# Swapping side chains on a nanobody against a Maf family protein

The target is a Maf family protein from uncultured Kiloniella sp., or possibly one domain of it.

Target sequence: SFVIGADQMLNCNGVWFDKPTDLDHAVAHLKALSGKTHQLECSVCVVKNGERLWHHNETASLTMRDLDNDFIMSYLNALGDEALSSVGAYQLEGIGAQLFHKIQGDYFTILGLPLLPLLTFFRHNRILA

Starting nanobody, numbered sequentially: QVQLQESGGGLVQPGGSLRLSCAASGLGASLYNKGWFRQAPGKEREFVAMITAFLGLTDYADSVKGRFTISRDNGKNTVYLQMDSLKPEDTAVYYCAAKPFSVLDLSDESKVVSWGQGTQVTVSS

The predicted pose of the binder on its target:
Amino acid sequence: SFVIGADQMLNCNGVWFDKPTDLDHAVAHLKALSGKTHQLECSVCVVKNGERLWHHNETASLTMRDLDNDFIMSYLNALGDEALSSVGAYQLEGIGAQLFHKIQGDYFTILGLPLLPLLTFFRHNRILA
Amino acid sequence: QVQLQESGGGLVQPGGSLRLSCAASGLGASLYNKGWFRQAPGKEREFVAMITAFLGLTDYADSVKGRFTISRDNGKNTVYLQMDSLKPEDTAVYYCAAKPFSVLDLSDESKVVSWGQGTQVTVSS
Repeated sequence: SFVIGADQMLNCNGVWFDKPTDLDHAVAHLKALSGKTHQLECSVCVVKNGERLWHHNETASLTMRDLDNDFIMSYLNALGDEALSSVGAYQLEGIGAQLFHKIQGDYFTILGLPLLPLLTFFRHNRILA
Repeated sequence: QVQLQESGGGLVQPGGSLRLSCAASGLGASLYNKGWFRQAPGKEREFVAMITAFLGLTDYADSVKGRFTISRDNGKNTVYLQMDSLKPEDTAVYYCAAKPFSVLDLSDESKVVSWGQGTQVTVSS
């Protein structure tokens, strides 16, 4: 059977970020990203019987607005625990769009999976219609 | 925040069938992998089945393979669990669960971001 592996890493000025472990870390992440441009480095692969059949790498670039502490606290209070499920402590598909000045990249890739290339691979190999 | 509402639980004899439904609502509900976990009295909650949001890939616990089938409607907001050949050991509260579409380890409970309130399934003669 097929095994799909995916990974998303956030880099800002050479510093790599993981998912925040609690709300205090989420605050620290947003403070660190405030006013800067960061990259999401995304990869996906499909493996069958221990052999890589396909892989894809993709990068998105996101420029965050200058965020003051009161705004960060209000935002994270509104987002709640979902802040902990994403690198960088934001959720673009929800209220996270308000954090950004500019976004360059595929919507689904930014959300955590380069979905469109993966769907194309599955259709080309007749796994999907 | 995605909200989940289960229905379809009840009392059934061994060998019988039930169909559970889980309706998802809220912003971006179609972006979530959705499925089922269950908890029997005195036991830890365990994975039953899940279907991915876009790819339609499914996974099942070994204990239900061949007896349970997970599916979804065309809008991908509602998922169904068809439970056939029910056994007393299937008695449990069944919880609908949602994970972001990007989470591909379907059986991992720690990545669930939303739970339904649960629906009781009782299999007894």

All structures and binding effects here are computed, not measured, and may be mistaken.

## G28S + L55M + P100R

The nanobody's Gly28 (CDR1) and Pro100 (CDR3) had no lasting hold on the target, while Leu55 (CDR2) lay against the target's helical Leu118, Leu119 and Phe122.

This candidate ranked better and became the template for further swaps. Arg100 formed a salt bridge with the target's Glu93 and a hydrogen bond to its Leu111 backbone. Ser28 grazed Glu93, and Met55 traded Leu119 for the target's Ile4. Arginine's new polar bonds are a likely, though unisolated, source of the gain.

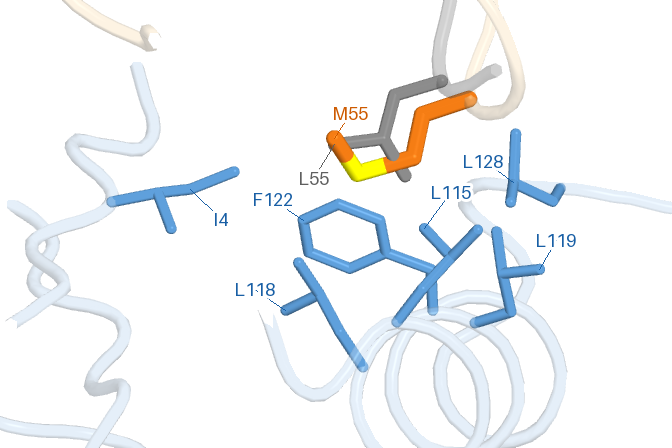
L55M near the target's Ile4, Leu118, Leu119 and Phe122, with the old side chain gray, the new one orange and target residues blue. Throughout, dashed lines are the polar contacts of just the one model drawn; some don't hold up in repeat predictions, and the text doesn't count them.

## L57T + R100Y

Leu57 in CDR2 touched the target's Phe122, and Arg100 paired with its Glu93. The candidate ranked far worse, with no reliable binding pose. Threonine offers less hydrophobic surface and tyrosine has no positive charge, so either could have hurt.

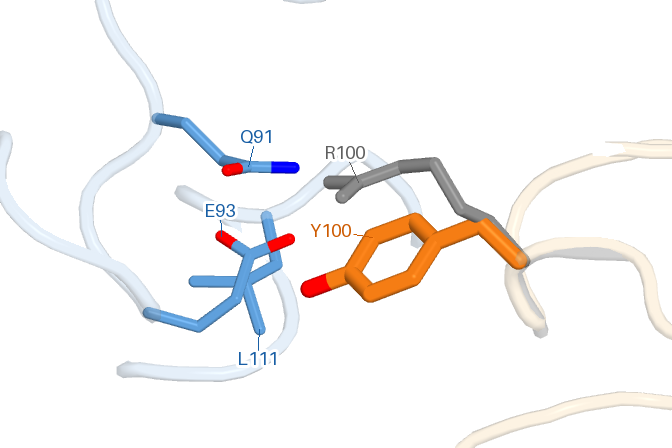
R100Y overlaid on the template's pose, near the target's Gln91, Glu93 and Leu111.

## M55L + R100N + V113D

Met55 reached the target's Ile4, Leu118 and Phe122, Arg100 held the salt bridge, and Val113 in CDR3 had no regular partner.

In silico, this combination underperformed badly and could not be placed with confidence. Losing arginine while adding an acid probably suited the Glu93 region poorly.

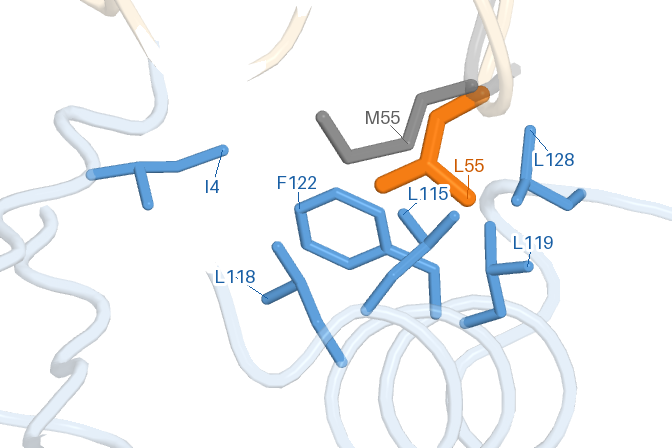
M55L overlaid on the template's pose, near the target's Ile4, Leu118 and Phe122.

## F54M + F101L + K111G

Phe54 (CDR2) and Phe101 (CDR3) shared the target's Phe108 and Leu115, with Phe101 also reaching Leu111 and Leu113. The nanobody's Lys111 sat near a like charge, the target's Lys19.

The swaps were predicted to destabilize the complex severely, leaving its geometry uncertain. Any relief from charge repulsion may have been outweighed by poorly fitting replacements or a floppier CDR3.

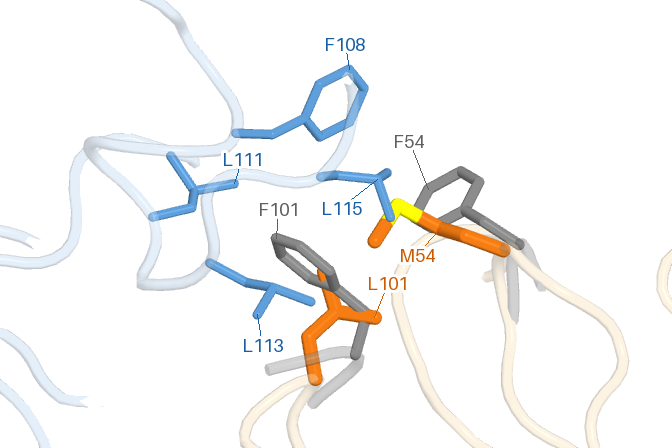
F54M + F101L overlaid on the template's pose, near the target's Phe108, Leu111, Leu113 and Leu115.

## F54W + L57I + K111W

Phe54 rested on the target's Phe108 and Leu115, Leu57 on its Phe122, and Lys111 lay close to its Lys19. The result ranked worse.

Trp54 kept its partners, Ile57 added the target's Ile4, and Trp111 leaned on Lys19. However, the nanobody's Phe101 lost the target's Leu115, and its Leu104 lost Leu113. The added bulk may have nudged CDR3 away.

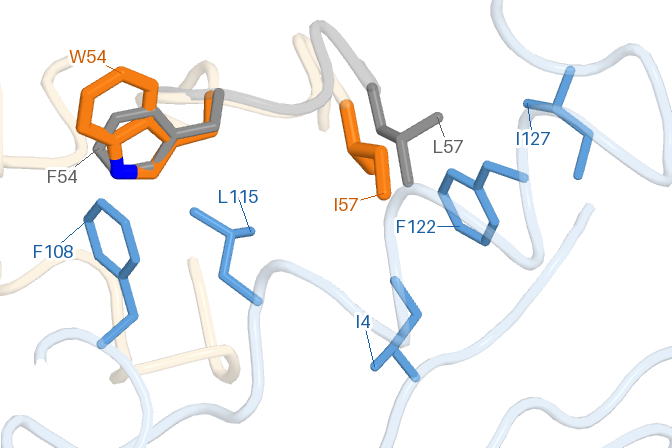
F54W + L57I beside the target's Ile4, Phe108, Leu115 and Phe122.

## S28G + F101M + S102F

Ser28 brushed the target's Glu93, Phe101 covered the hydrophobic patch around its Leu111, and Ser102 in CDR3 sat against its Gly112.

The ranking fell sharply, and no trustworthy pose emerged. One plausible cause is that a phenyl ring at 102 cannot fit so close to the target's backbone.

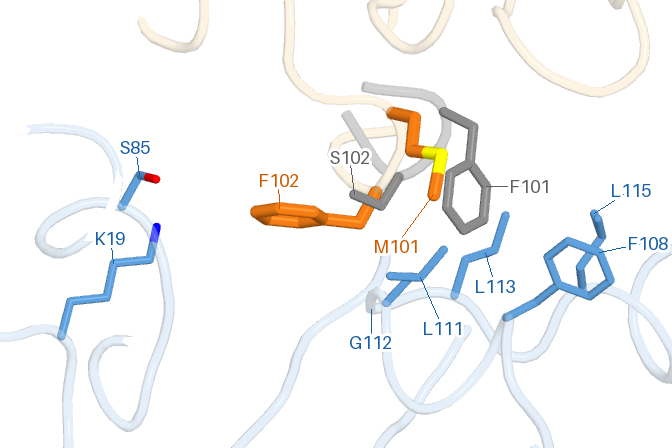
S102F + F101M near the target's Phe108, Leu111, Gly112 and Leu113.

## L31E + F54I + R100K

Leu31 in CDR1 and Arg100 both met the target's Glu93, while Phe54 touched its Phe108 and Leu115. These swaps were expected to reduce affinity greatly, and the pose was unresolved.

Glu31 would bring a negative charge beside Glu93, and lysine cannot reproduce arginine's spread of hydrogen bonds. Either might explain the drop.

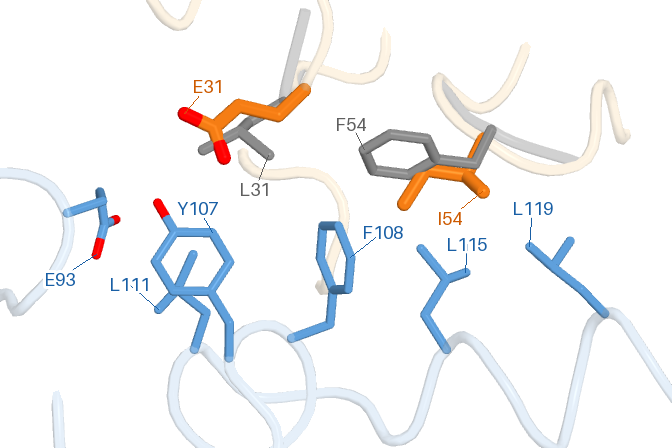
L31E + F54I overlaid on the template's pose, near the target's Glu93, Phe108 and Leu115.

## S102A + E109P

Ser102 adjoined the target's Gly112, while Glu109 in CDR3 had no consistent contact. The ranking was essentially unchanged, so the template stayed. Ala102 still met Gly112 and Pro109 remained unengaged, suggesting that serine's hydroxyl was dispensable.

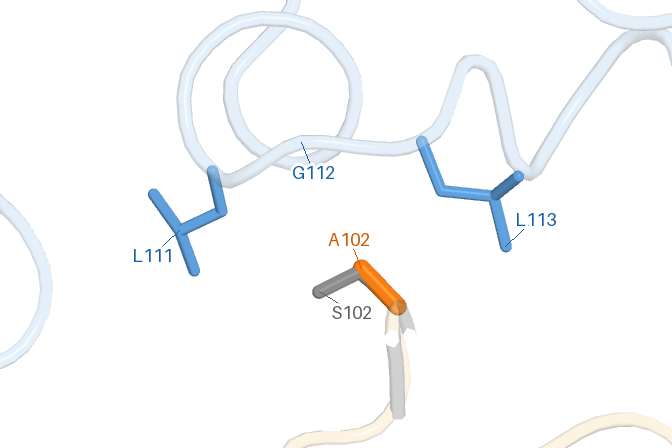
S102A beside the target's Leu111, Gly112 and Leu113.

## S28G + M55I + R100D

Ser28 and Arg100 faced the target's Glu93, and Met55 nestled among its Ile4, Leu118 and Phe122. This candidate ranked far below the template, without a dependable pose. Aspartate at 100 would turn attraction to Glu93 into repulsion, the likeliest problem of the three.

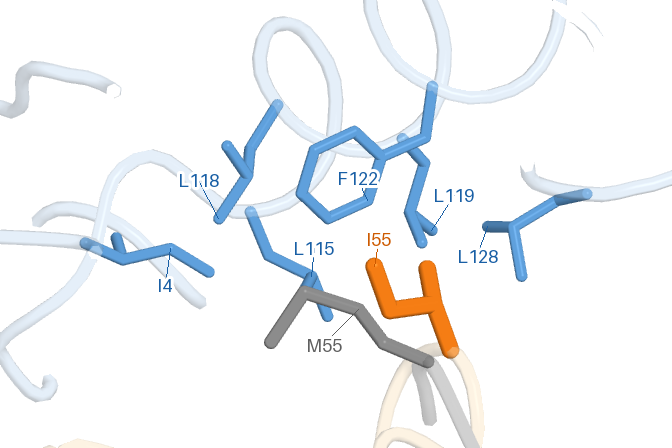
M55I overlaid on the template's pose, near the target's Ile4, Leu118 and Phe122.

## F54I + F101I + S102A

Phe54 and Phe101 occupied the patch around the target's Phe108 and Leu115, with Ser102 beside its Gly112. The candidate outperformed the template in silico and replaced it.

Ile54 kept both partners, Ile101 touched only the target's Leu111, and Ala102 added Leu113 to Gly112. The nanobody's Leu31 moved from the target's Glu93 to Tyr107, and Met55 from Ile4 to Leu115. Compact side chains may have let the loops settle more comfortably. Ile54's presence here also suggests that it was not the main trouble in L31E + F54I + R100K.

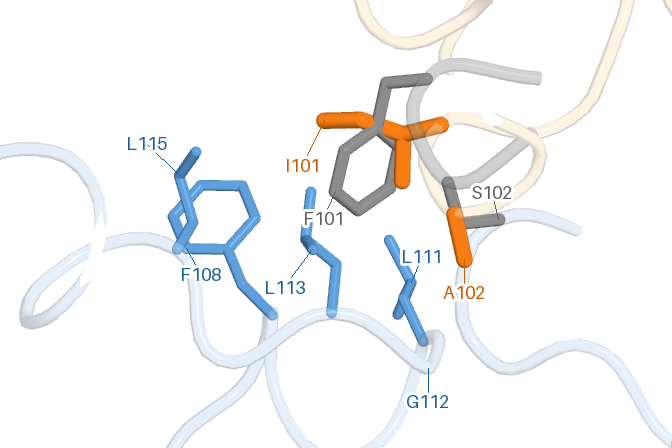
F101I + S102A against the target's Phe108, Leu111, Gly112 and Leu113.

## I101F + S107T + V113R

In CDR3, Ile101 touched the target's Leu111, Ser107 had no regular partner, and Val113 skimmed the target's Glu82. Together, the swaps were predicted to destabilize the complex.

Phe101 regained the target's Phe108, Leu113 and Leu115, Arg113 made a salt bridge with Glu82, and Thr107 stayed unengaged. Yet Arg100 lost its hydrogen bond to the target's Leu111 backbone, which may have mattered more than the added contacts.

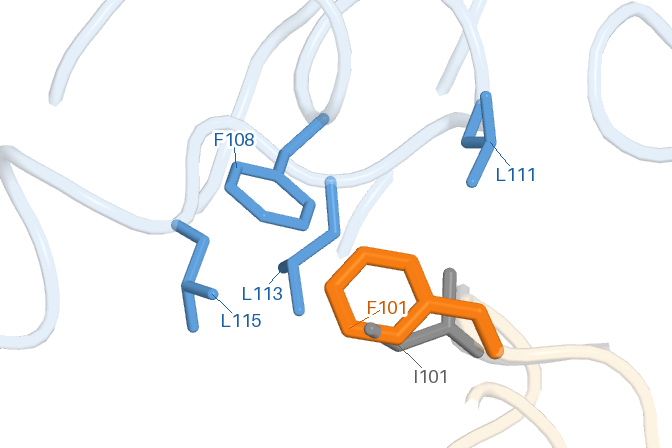
I101F among the target's Phe108, Leu111, Leu113 and Leu115.

## L27F + L57Q

Leu27 in CDR1 lay against the target's Gly94, and Leu57 against its Phe122. The pair underperformed heavily in silico, with no convincing placement. A ring may crowd the Gly94 loop, and polar glutamine may be a poor neighbor for Phe122.

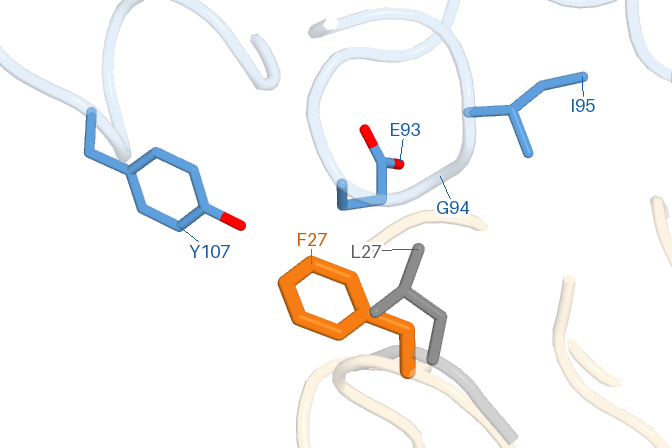
L27F near the target's Glu93, Gly94 and Ile95.

## Y32L + R100K + V113T

Tyr32 in CDR1 lightly touched the target's Glu93, as Val113 did its Glu82. Arg100 engaged the target's Gln91, Glu93 and Leu111 backbone. This candidate ranked worse.

Lys100 hydrogen-bonded to the target's Ser85 and Ser86 instead, while Leu32 and Thr113 made no lasting contact. Positive charge alone apparently could not stand in for arginine's reach and shape.

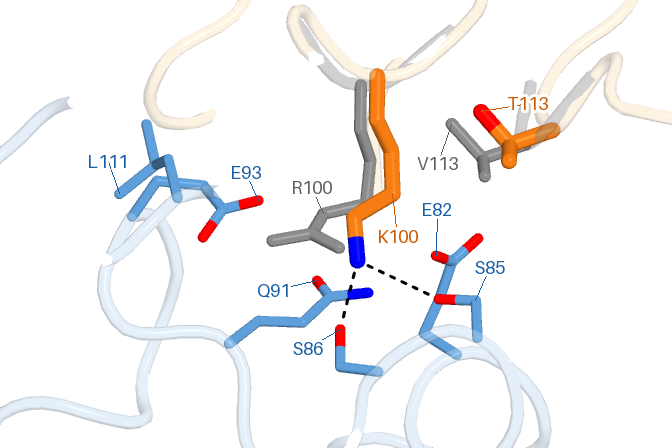
R100K + V113T near the target's Glu82, Ser85, Ser86 and Glu93.

## L57F + R100Q

Leu57 met the target's Phe122, and Arg100 bridged its Glu93 and Leu111 backbone. A large loss of affinity was expected, and the binding pose was unclear. Neutral glutamine cannot form the salt bridge, though the larger ring at 57 may share the blame.

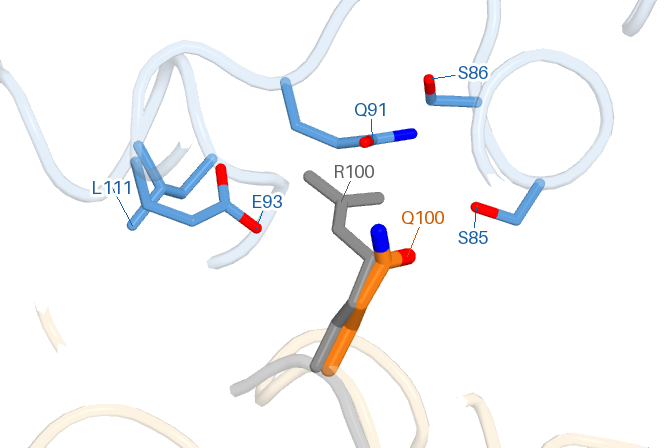
R100Q overlaid on the template's pose, near the target's Gln91, Glu93 and Leu111.

## L31V + Y32M

Leu31 rested on the target's Tyr107, and Tyr32 just reached its Glu93. The pair was expected to enhance affinity and became the new template.

Val31 sat against the target's Glu93 and Leu111, while Met32 had no persistent contact. The nanobody's framework Gln1 gained hydrogen bonds with the target's Glu82 and Gln91 and touched its Gly94. A slimmer CDR1 may have allowed this closer approach.

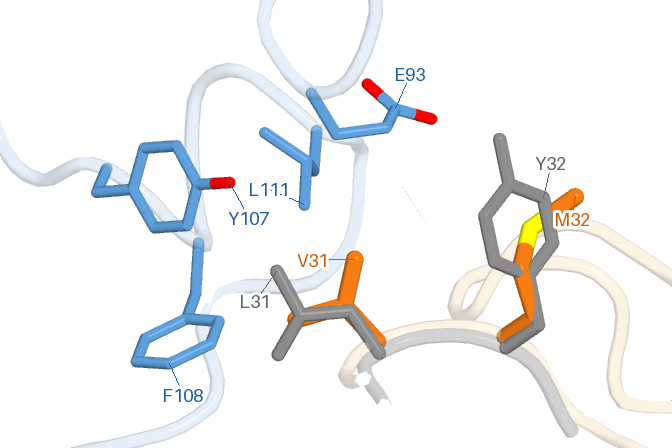
L31V + Y32M near the target's Glu93, Tyr107 and Leu111.

## V31Y + R100S + V113S

Val31 and Arg100 both contacted the target's Glu93 and Leu111, and Val113 lay against its Glu82. The candidate ranked much worse and yielded no credible pose. Serine cannot span arginine's contacts, and tyrosine may overfill valine's space.

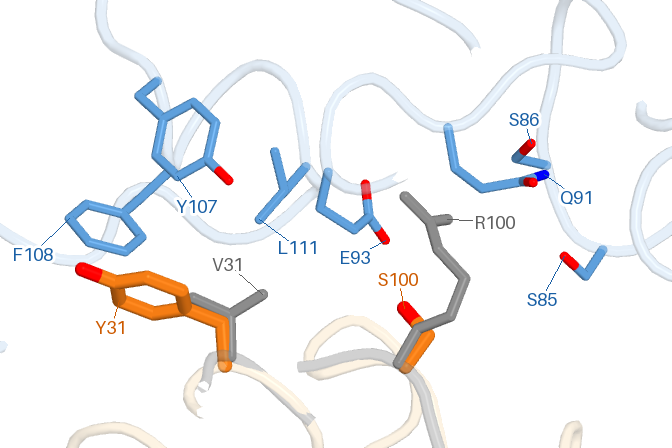
V31Y + R100S overlaid on the template's pose, near the target's Gln91, Glu93 and Leu111.

## The final design and what the target favors

The best design came from L31V + Y32M and carried G28S + L31V + Y32M + F54I + L55M + P100R + F101I + S102A. It ranked far better than the start, with a confidently predicted interface.

Final sequence: QVQLQESGGGLVQPGGSLRLSCAASGLSASVMNKGWFRQAPGKEREFVAMITAIMGLTDYADSVKGRFTISRDNGKNTVYLQMDSLKPEDTAVYYCAAKRIAVLDLSDESKVVSWGQGTQVTVSS

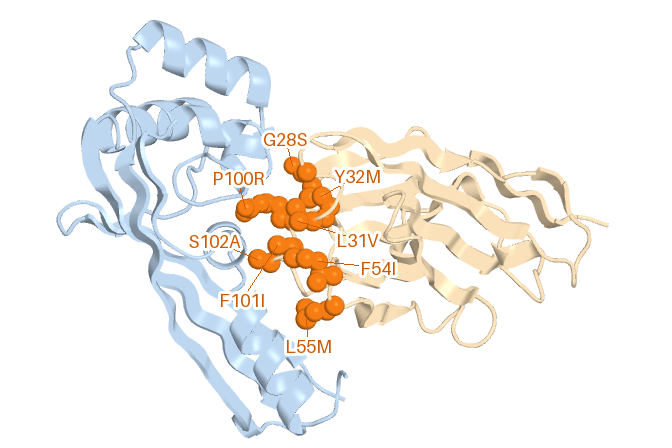
The final complex, with the target pale blue, the nanobody pale orange and side chains that differ from the start as orange spheres.

The predictions favor arginine at nanobody position 100, linking the target's Glu93 to its Leu111 backbone. Every candidate that replaced it ranked worse, although each also carried other swaps. Around that anchor, they favor modest side chains: Ser28 and Val31 by the target's Glu93, Leu27 by Gly94 and Ile95, and Val113 by Glu82, with Gln1 adding hydrogen bonds.

On the target's hydrophobic face, they favor nonaromatic, nonpolar partners: Ile54 for Phe108 and Leu115, flexible Met55 for Ile4, Leu115, Leu118 and Phe122, Ile101 for Leu111, and Leu104 for Ile4. Position 102 looks best kept small against the target's Gly112. Leu57 is not a clear contact in the final model, but no candidate that changed it improved.

The predictions argue against acids near the target's Glu93, bulky rings at nanobody positions 27, 31 and 102, and extra contacts gained at the expense of Arg100's bonds.